# Side-chain replacements in a nanobody against a nucleotidyltransferase family protein

Target, a nucleotidyltransferase family protein from Actinomycetota: MSDCRAVRLAALLRAGGARFEVVGGTARHLAGDPRVPRDLDVAVRPDDVEALAVALGGVGAVLDPARARRLRVLRVDTAYGPLDVFVGAA

Starting nanobody (both chains are numbered sequentially): QVQLVESGGGLVQAGGSLRLSCAASGFTISNYPMAWYRQAPGKEREWVAAINNDGRYTRYADSVKGRFTISRDNAKNTVYLQMNSLKPEDTAVYYCNVLLVPPDGDIEDYWGQGTQVTVSA

Predicted structure:
């Protein structure tokens, strides 16, 4: 039931050294909601954006840390599914 | 053609309220996070609020927390910004955006004209 694309992507990024909070539909799914989310939503601290960018590089995706901090919200498409990144307030 | 059209701006006295709309066409917003930004004369564009694809996760800049509310109506393909207790420092052009940033693309190519909000003392 919970072996969904978004959960697998979160696990890959954590294995690559990223630190983040899962939010949105994936967080609800992990808490028992049976609806399978189509994308992974993460909240990340500004200081953790570089580690996320490195982990994304490990799965073939690109995230520019300066752009992420400036825009505070980004969509990144990966081979393992779409990722929405919410960067915390400075 | 992908299009985002901001509306609902205007001139309002301090303490007043405005509701901005961002109507999307050419794509379905329900698959994407959305955000509002603003730019005052002579300043860089700054982030104001963000909302995830189903509307249940929201974030706000500290300067607007408790006063502004972002929401979305995916059936109408529209994002809103309810602005209450407006202050002169909220004066700016307000923009919404669909947050697709290509790996090496320039998001600056995706901004619309925005909607002007002017808050008088």
């Amino acid at each position: 039931m919970s072996d969904c694309r978004a959960v697998r992507l979160a696990a890959l990024l954590r294995a690559g050294g990223a630190r983040f909070e899962v939010v949105g539909g994936t967080a609800r799914h992990l808490a028992g909601d049976p609806r399978v989310p189509r994308d992974l939503d993460v909240a990340v601290r500004p200081d953790d954006v570089e580690a996320l960018a490195v982990a994304l590089g490990g799965v073939g995706a690109v995230l520019d840390p300066a752009r992420a901090r400036r825009l505070r919200v980004l969509r990144v498409d990966t081979a393992y599914g779409p990722l929405d990144v919410f960067v915390g307030a400075a | 053609q992908v299009q985002l059209v901001e509306s609902g701006g205007g001139l309002v006295q301090a303490g007043g309220s405005l509701r901005l709309s961002c109507a999307a066409s050419g794509f379905t917003i329900s698959n994407y996070p959305m955000a509002w930004y603003r730019q005052a004369p002579g300043k860089e564009r700054e982030w104001v609020a963000a909302i995830n694809n189903d509307g249940r996760y929201t974030r706000y800049a500290d300067s607007v927390k408790g006063r502004f509310t972002i929401s979305r109506d995916n059936a109408k393909n529209t994002v809103y910004l309810q602005m209450n207790s407006l202050k002169p420092e909220d004066t700016a052009v307000y923009y919404c955006n669909v947050l697709l940033v290509p790996p090496d693309g320039d998001i600056e190519d995706y901004w619309g004209q925005g909607t002007q909000v002017t808050v008088s003392a």

All structures here were computed, and every statement about binding comes from a prediction of the interface, not a measurement.

## N52K/E108T

In the starting nanobody, the first reference, CDR2 residue Asn52 hydrogen-bonded to target Asp41 and lay against Phe86, while Glu108 in CDR3 formed a salt bridge with target Arg70. Replacing both was predicted to weaken binding severely. No reliable pose emerged. Lysine may have been too long for the asparagine's site, and threonine could not supply a salt bridge, but their effects were not separated.

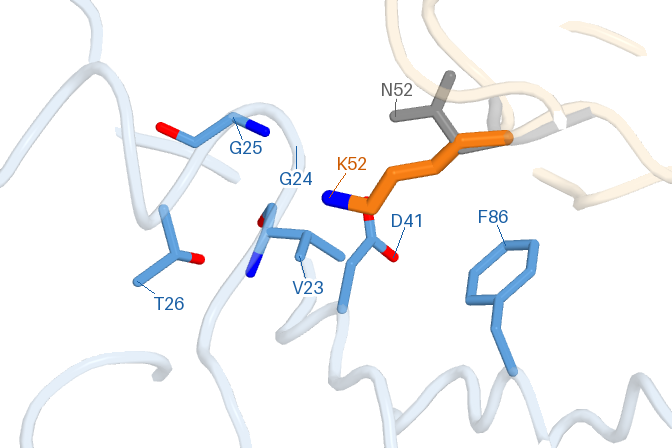
N52K superposed on the reference pose near target Asp41 and Phe86, with the old side chain gray, the new one orange and target residues blue, as in all close-ups. The close-ups each come from a single predicted structure, whose polar contacts are dashed; the text follows the consensus of the predictions, so the two can differ.

## Y57V/L99V/V101Y

Tyr57 in CDR2 rested on target Val23 and Phe86. In CDR3, Leu99 touched target Val73 and paired its backbone with Arg75, and Val101 met target Leu74. Predicted binding was greatly reduced. The candidate could not be placed with confidence, leaving no contacts to show which change in size or shape mattered.

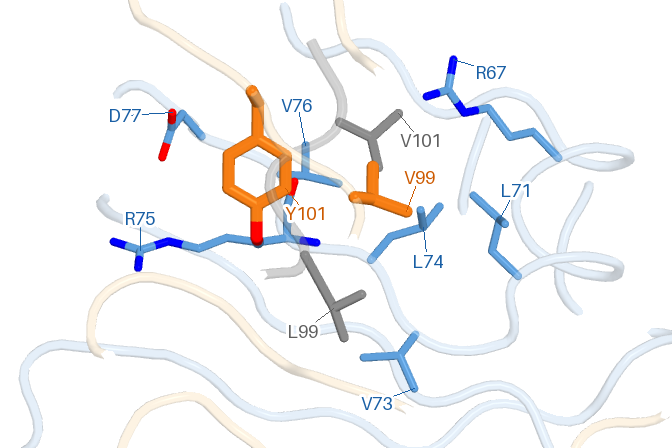
L99V and V101Y beside target Val73, Leu74 and Arg75.

## R56Y

Arg56 in CDR2 leaned on target Arg28, with its positive charge close to both that residue and Arg35. The replacement was predicted to strengthen binding, and this candidate became the reference. Tyrosine kept the contact with Arg28 without the charge, so relief of repulsion was the likely benefit. Elsewhere, binder Ala35 took over from Leu99 in touching target Val73.

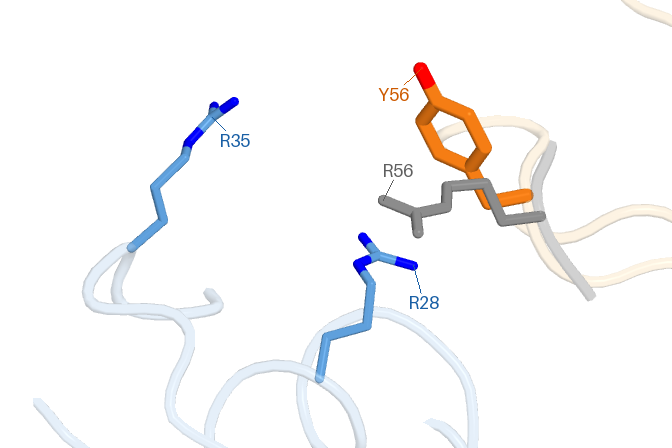
R56Y next to target Arg28 and Arg35.

## I51L/N53R/P102L

In CDR2, Ile51 only grazed target Phe86, whereas Asn53 hydrogen-bonded to target Asp39. Pro102 in CDR3 had marginal contact with target Asp77. The combination was predicted to be strongly deleterious, and it yielded no dependable pose. Since only Asn53 had made a definite interaction, its replacement was the natural suspect: an arginine near an aspartate helps only if it fits.

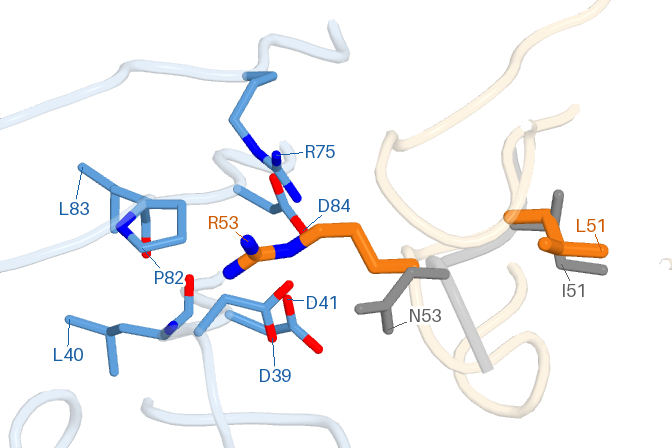
N53R and I51L superposed on the reference pose near target Asp39, Asp41 and Asp84.

## P33N/N53F

Pro33 in CDR1 nestled among target Val73, Arg75, Asp84 and Phe86, and binder Asn53 had its hydrogen bond to Asp39. This pair was predicted to weaken binding sharply. The binding mode became uncertain. Phenylalanine could not offer the side-chain hydrogen bond, and asparagine lacked proline's rigid nonpolar ring, so either could have contributed.

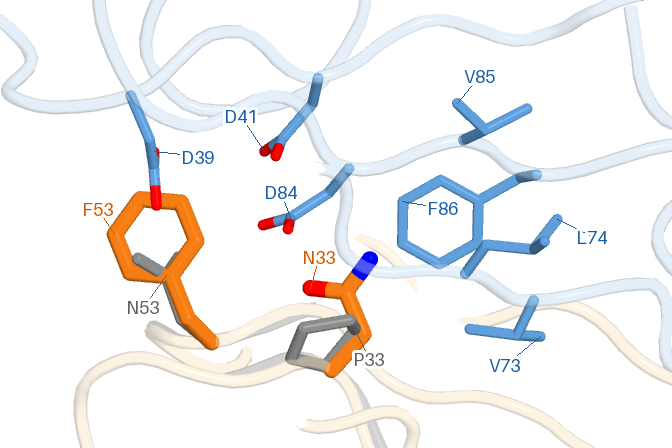
P33N and N53F superposed on the reference pose near target Asp39, Val73 and Phe86.

## Y57Q/L99P/V101E

Binder Tyr57 covered target Val23 and Phe86. Leu99 lay against target Leu71 and Leu74, and Val101 against Leu74 and Val76. Both CDR3 residues made backbone hydrogen bonds to target Arg75, and Val101 also to Asp77. Predicted binding was essentially unchanged, so the reference stayed.

Gln57 kept the tyrosine's partners, and Pro99 kept the backbone bond while adding target Val73. Glu101 gained a salt bridge with target Arg67 and a hydrogen bond to the Asp64 backbone, but gave up the bond to Asp77. Binder Pro33 also lost touch with Phe86. Gains and losses may have cancelled.

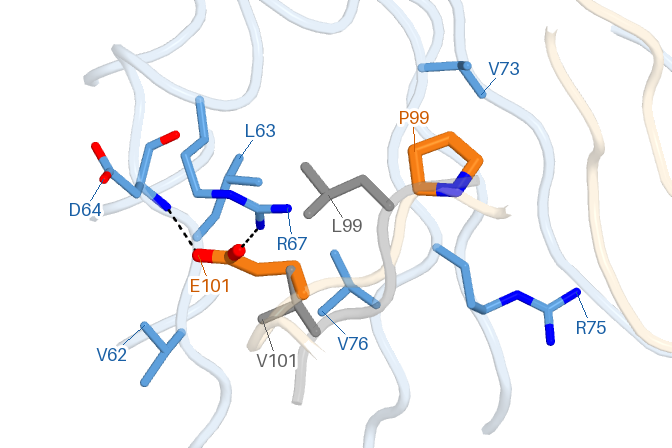
V101E and L99P with target Asp64, Arg67, Val73 and Arg75.

## L100I/P103V

Within CDR3, Leu100 rested on target Arg75, while Pro103 had no consistent partner. These replacements were predicted to be beneficial and were carried into the reference alongside R56Y. Ile100 stayed on Arg75, and Val103 reached target Asp77 and Thr78. The added surface was a plausible source of the gain, although isoleucine's branched shape could also have steadied the loop.

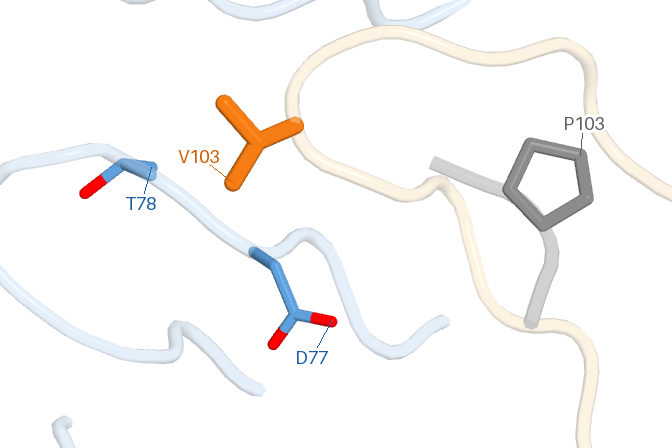
P103V near target Asp77 and Thr78, with the earlier binder superposed on the new pose.

## P33M/V103L

Binder Pro33 sat against target Val73, Asp84 and Phe86, and Val103 against Asp77 and Thr78. With both enlarged, predicted binding was much reduced. Leu103 kept the same partners and Met33 even added target Leu74, but binder Asn52 lost its contact with Phe86. A flexible methionine may have been a poor substitute for the compact ring, despite touching more of the target.

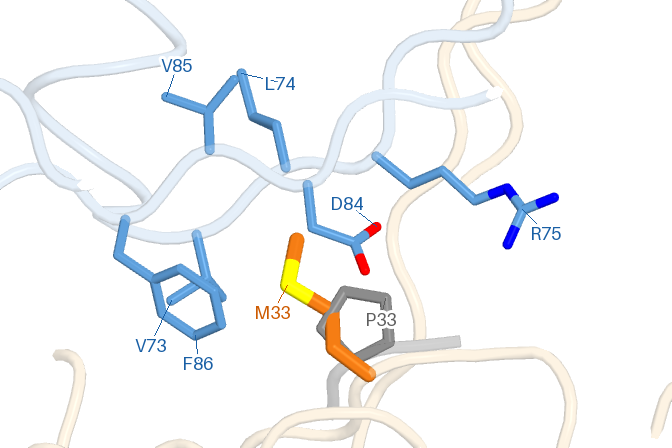
P33M among target Val73, Leu74, Asp84 and Phe86.

## Y32I/P33L

These CDR1 neighbours touched adjacent patches, Tyr32 at target Arg75 and Pro33 at Val73, Asp84 and Phe86. The candidate was predicted to weaken binding. Ile32 scarcely reached Arg75, and binder Ala35 left Val73, although Leu33 added target Leu74 and Arg75. Losing an aromatic face against arginine, losing proline's rigidity, or both could have outweighed the extra packing.

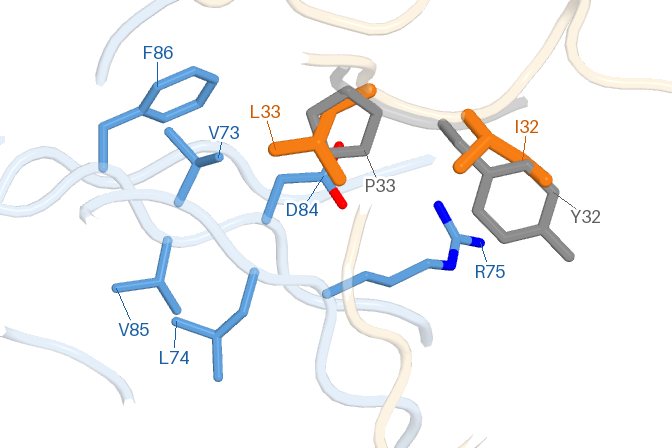
P33L and Y32I near target Val73, Arg75 and Phe86.

## P33T/L99W/D109L

Besides Pro33 at target Val73, Asp84 and Phe86, this candidate altered Leu99, which touched target Leu71 and Leu74 and bonded to the Arg75 backbone. It also replaced CDR3 residue Asp109, the salt-bridge partner of target Arg67. The set was predicted to be highly deleterious.

The nanobody shifted on the target. Thr33 hydrogen-bonded to Asp84, and Trp99 spread across the surface from Arg67 to Arg75, but the salt bridge and the backbone pairing at position 99 disappeared. Binder Ala35, Asn52 and Ile100 all lost packing, suggesting that the new contacts came at the expense of the overall fit.

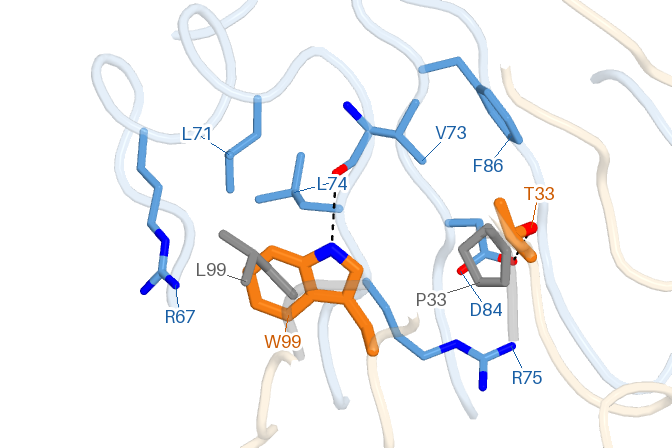
L99W and P33T with target Arg67, Leu71, Arg75 and Asp84.

## D54E/Y56V/I107T

In CDR2, Asp54 formed a salt bridge with target Arg28, which Tyr56 by then only brushed. Ile107 in CDR3 lay against target Arg67. Together the replacements were predicted to be neutral, and they were not kept. Glu54 traded the salt bridge for a hydrogen bond to the target Gly25 backbone, coming near the like charge of Asp41, and Thr107 drew back from Arg67. Val56, still uncharged, may have compensated by settling on target Gly24 and Arg28.

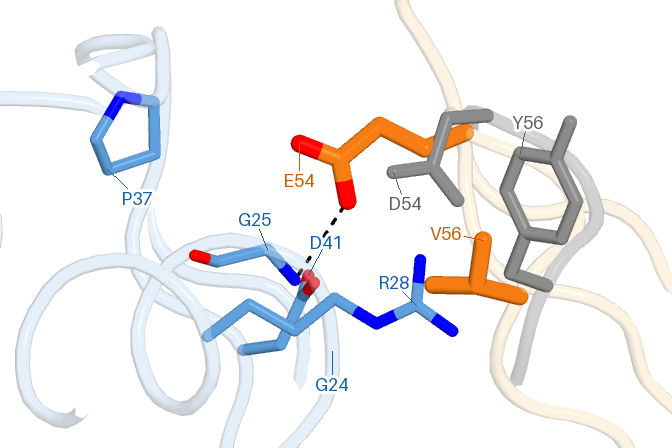
D54E and Y56V near target Gly24, Gly25, Arg28 and Asp41.

## P33H/P102F/V103T

Binder Pro33 contacted target Val73, Asp84 and Phe86. In CDR3, Pro102 skimmed target Asp77, and Val103 touched Asp77 and Thr78. Predicted binding was drastically reduced, and no trustworthy pose was found. Removing two prolines could have loosened both loops, though the repeated losses with replacements at position 33 pointed toward the histidine.

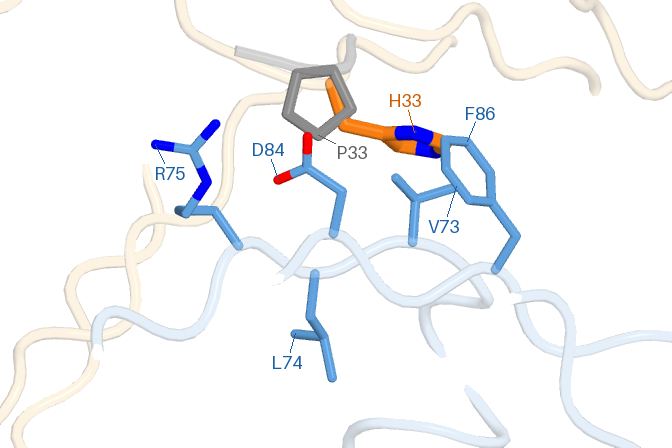
P33H superposed on the reference pose among target Val73, Asp84 and Phe86.

## N52R/N53E

The adjacent CDR2 asparagines each hydrogen-bonded to a target aspartate, Asn52 to Asp41 and Asn53 to Asp39, and Asn52 also touched Phe86. Making them charged was predicted to weaken binding greatly. The model gave no reliable placement. Glutamate could have repelled Asp39, but lysine and arginine had also featured in poor candidates here, so size and bonding geometry probably mattered beyond charge.

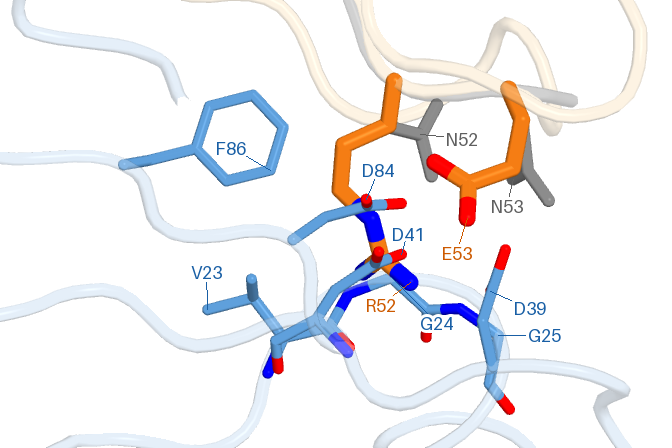
N52R and N53E superposed on the reference pose near target Asp39, Asp41 and Phe86.

## P33A

Here Pro33, in contact with target Val73, Asp84 and Phe86, was replaced on its own. The change was predicted to be strongly deleterious. Ala33 still touched Asp84 and Phe86, but neither it nor binder Ala35 reached Val73. Because smaller, larger and polar residues had all fared poorly, the site probably depended on proline's particular shape and backbone constraint.

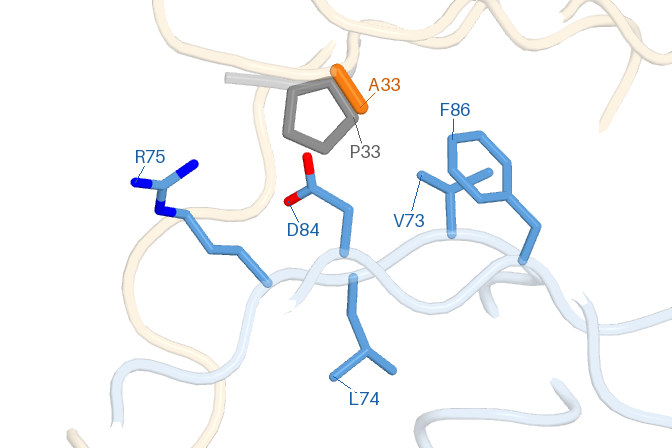
P33A facing target Val73, Asp84 and Phe86.

## A35G/L99S/P102L

Ala35 in CDR1 touched target Val73. Leu99 lay on target Leu71 and Leu74 with its backbone bonded to Arg75, and Pro102 sat at the fringe of target Asp77. Predicted binding was improved, and all three replacements joined the reference.

Ser99 exchanged nonpolar packing for a hydrogen bond to target Arg67 while preserving the backbone pairing. Gly35 and Leu102 made little contact, and binder Pro33 regained Arg75. Smaller side chains may have let the nanobody seat better, though no replacement could be credited alone. The result also made P102L a less likely cause of the loss with I51L/N53R/P102L.

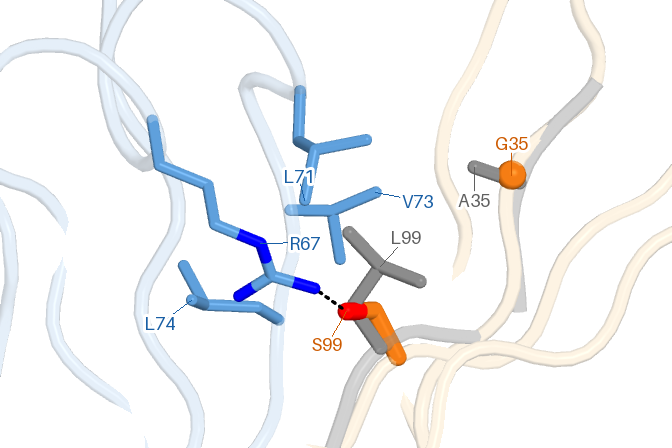
L99S and A35G near target Arg67, Leu71, Val73 and Leu74.

## I51V

Ile51 in CDR2 made only glancing contact with target Phe86. Shortening it was predicted to be neutral, and the reference kept isoleucine. Val51 was equally peripheral, so the missing methyl group had probably contributed little to the interface.

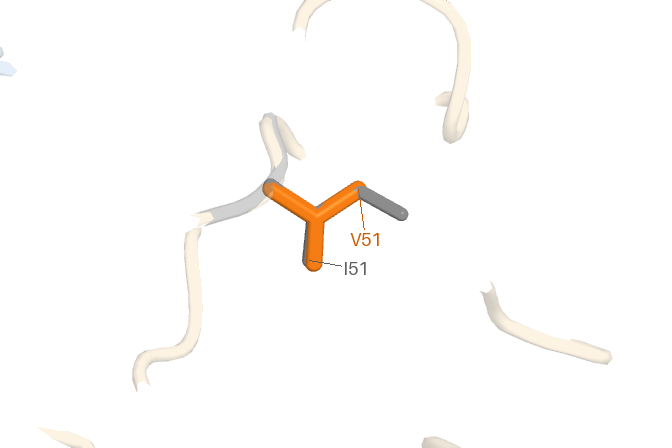
I51V, with no target residue close enough to be drawn.

## P33L/N53H

Binder Pro33 was set among target Val73, Arg75, Asp84 and Phe86, and Asn53 still bonded to Asp39. This pairing was predicted to weaken binding substantially. No convincing pose remained. Histidine can donate a hydrogen bond, but its ring may not have matched asparagine's geometry, and the loss of proline was a plausible cause in itself.

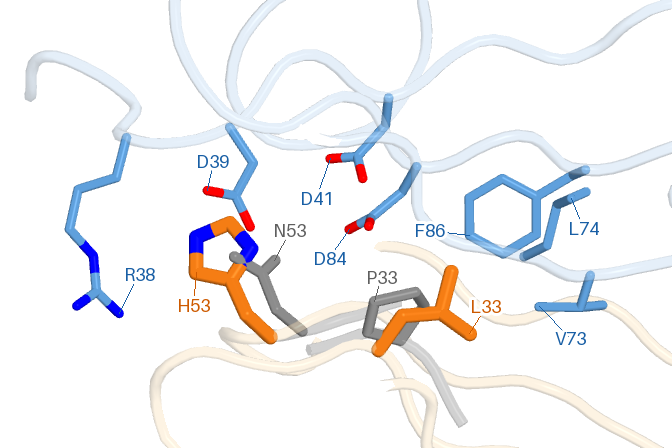
P33L and N53H superposed on the reference pose near target Asp39, Val73 and Phe86.

## A50L/I100N/V101D

Ala50 in CDR2 touched target Val73 and Phe86, and Ile100 rested on target Arg75. Val101 met target Val62 and Val76, with backbone bonds to Arg75 and Asp77. Predicted binding was reduced, and the reference was retained.

Leu50 extended to target Arg72, Asn100 hydrogen-bonded to Asp77, and Asp101 formed a salt bridge with Arg67. However, position 101 lost Val62, binder Ser99 lost its bond to Arg67, and Pro33 slipped off Arg75. The new polar interactions may not have repaid the cost of shedding water and displacing existing contacts.

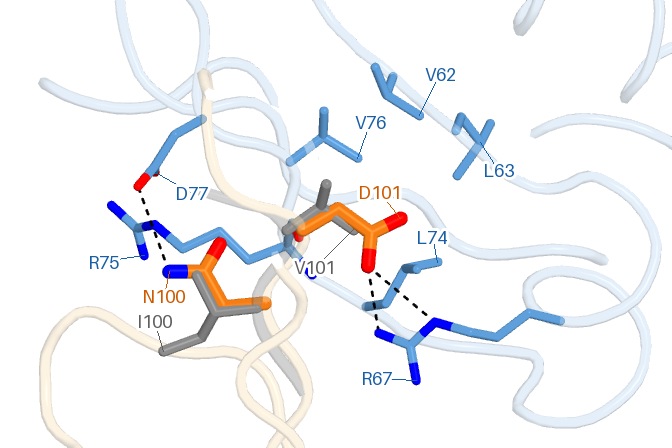
V101D and I100N with target Val62, Arg67, Arg75 and Asp77.

## The resulting design

The best design carried A35G/R56Y/L99S/L100I/P102L/P103V. Its predicted binding was greatly improved over the start, and its interface was modelled with confidence.

Final sequence: QVQLVESGGGLVQAGGSLRLSCAASGFTISNYPMGWYRQAPGKEREWVAAINNDGYYTRYADSVKGRFTISRDNAKNTVYLQMNSLKPEDTAVYYCNVSIVLVDGDIEDYWGQGTQVTVSA

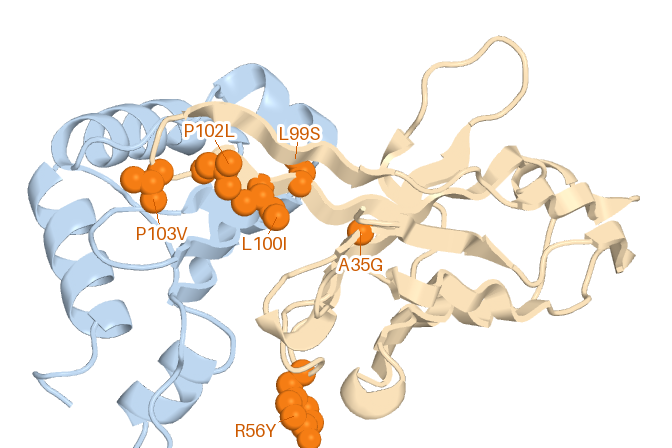
The final complex, with the target pale blue, the nanobody pale orange and side chains that differ from the start as orange spheres.

## What the predictions favor for this target

The predictions favor proline at binder position 33, against target Val73, Arg75, Asp84 and Phe86. They also favor short, neutral hydrogen-bonding side chains, Asn52 and Asn53, opposite target Asp41 and Asp39, although these were only ever replaced in combinations. Near target Arg28 and Arg35, position 56 did better uncharged.

In CDR3, the preferred design paired the backbone of positions 99 and 101 with the target strand at Arg75 and Asp77. It placed branched nonpolar residues at 100, 101 and 103 along that stretch, and met target Arg67 with a small polar Ser99, a nonpolar Ile107 and an acidic Asp109.

Around this core, binder Asn31 bonded to target Arg38, Tyr32 lay on Arg75, Asp54 paired with Arg28, and Ala50 and Tyr57 touched Phe86. The framework aromatics Tyr37, Trp47 and Trp111 covered target Leu71 and Arg72, but were never varied.

The predictions argue against replacing Pro33, putting long, charged or aromatic residues at 52 or 53, and restoring the positive charge at 56. They also discourage adding bulk or salt bridges where these displace interactions already in place.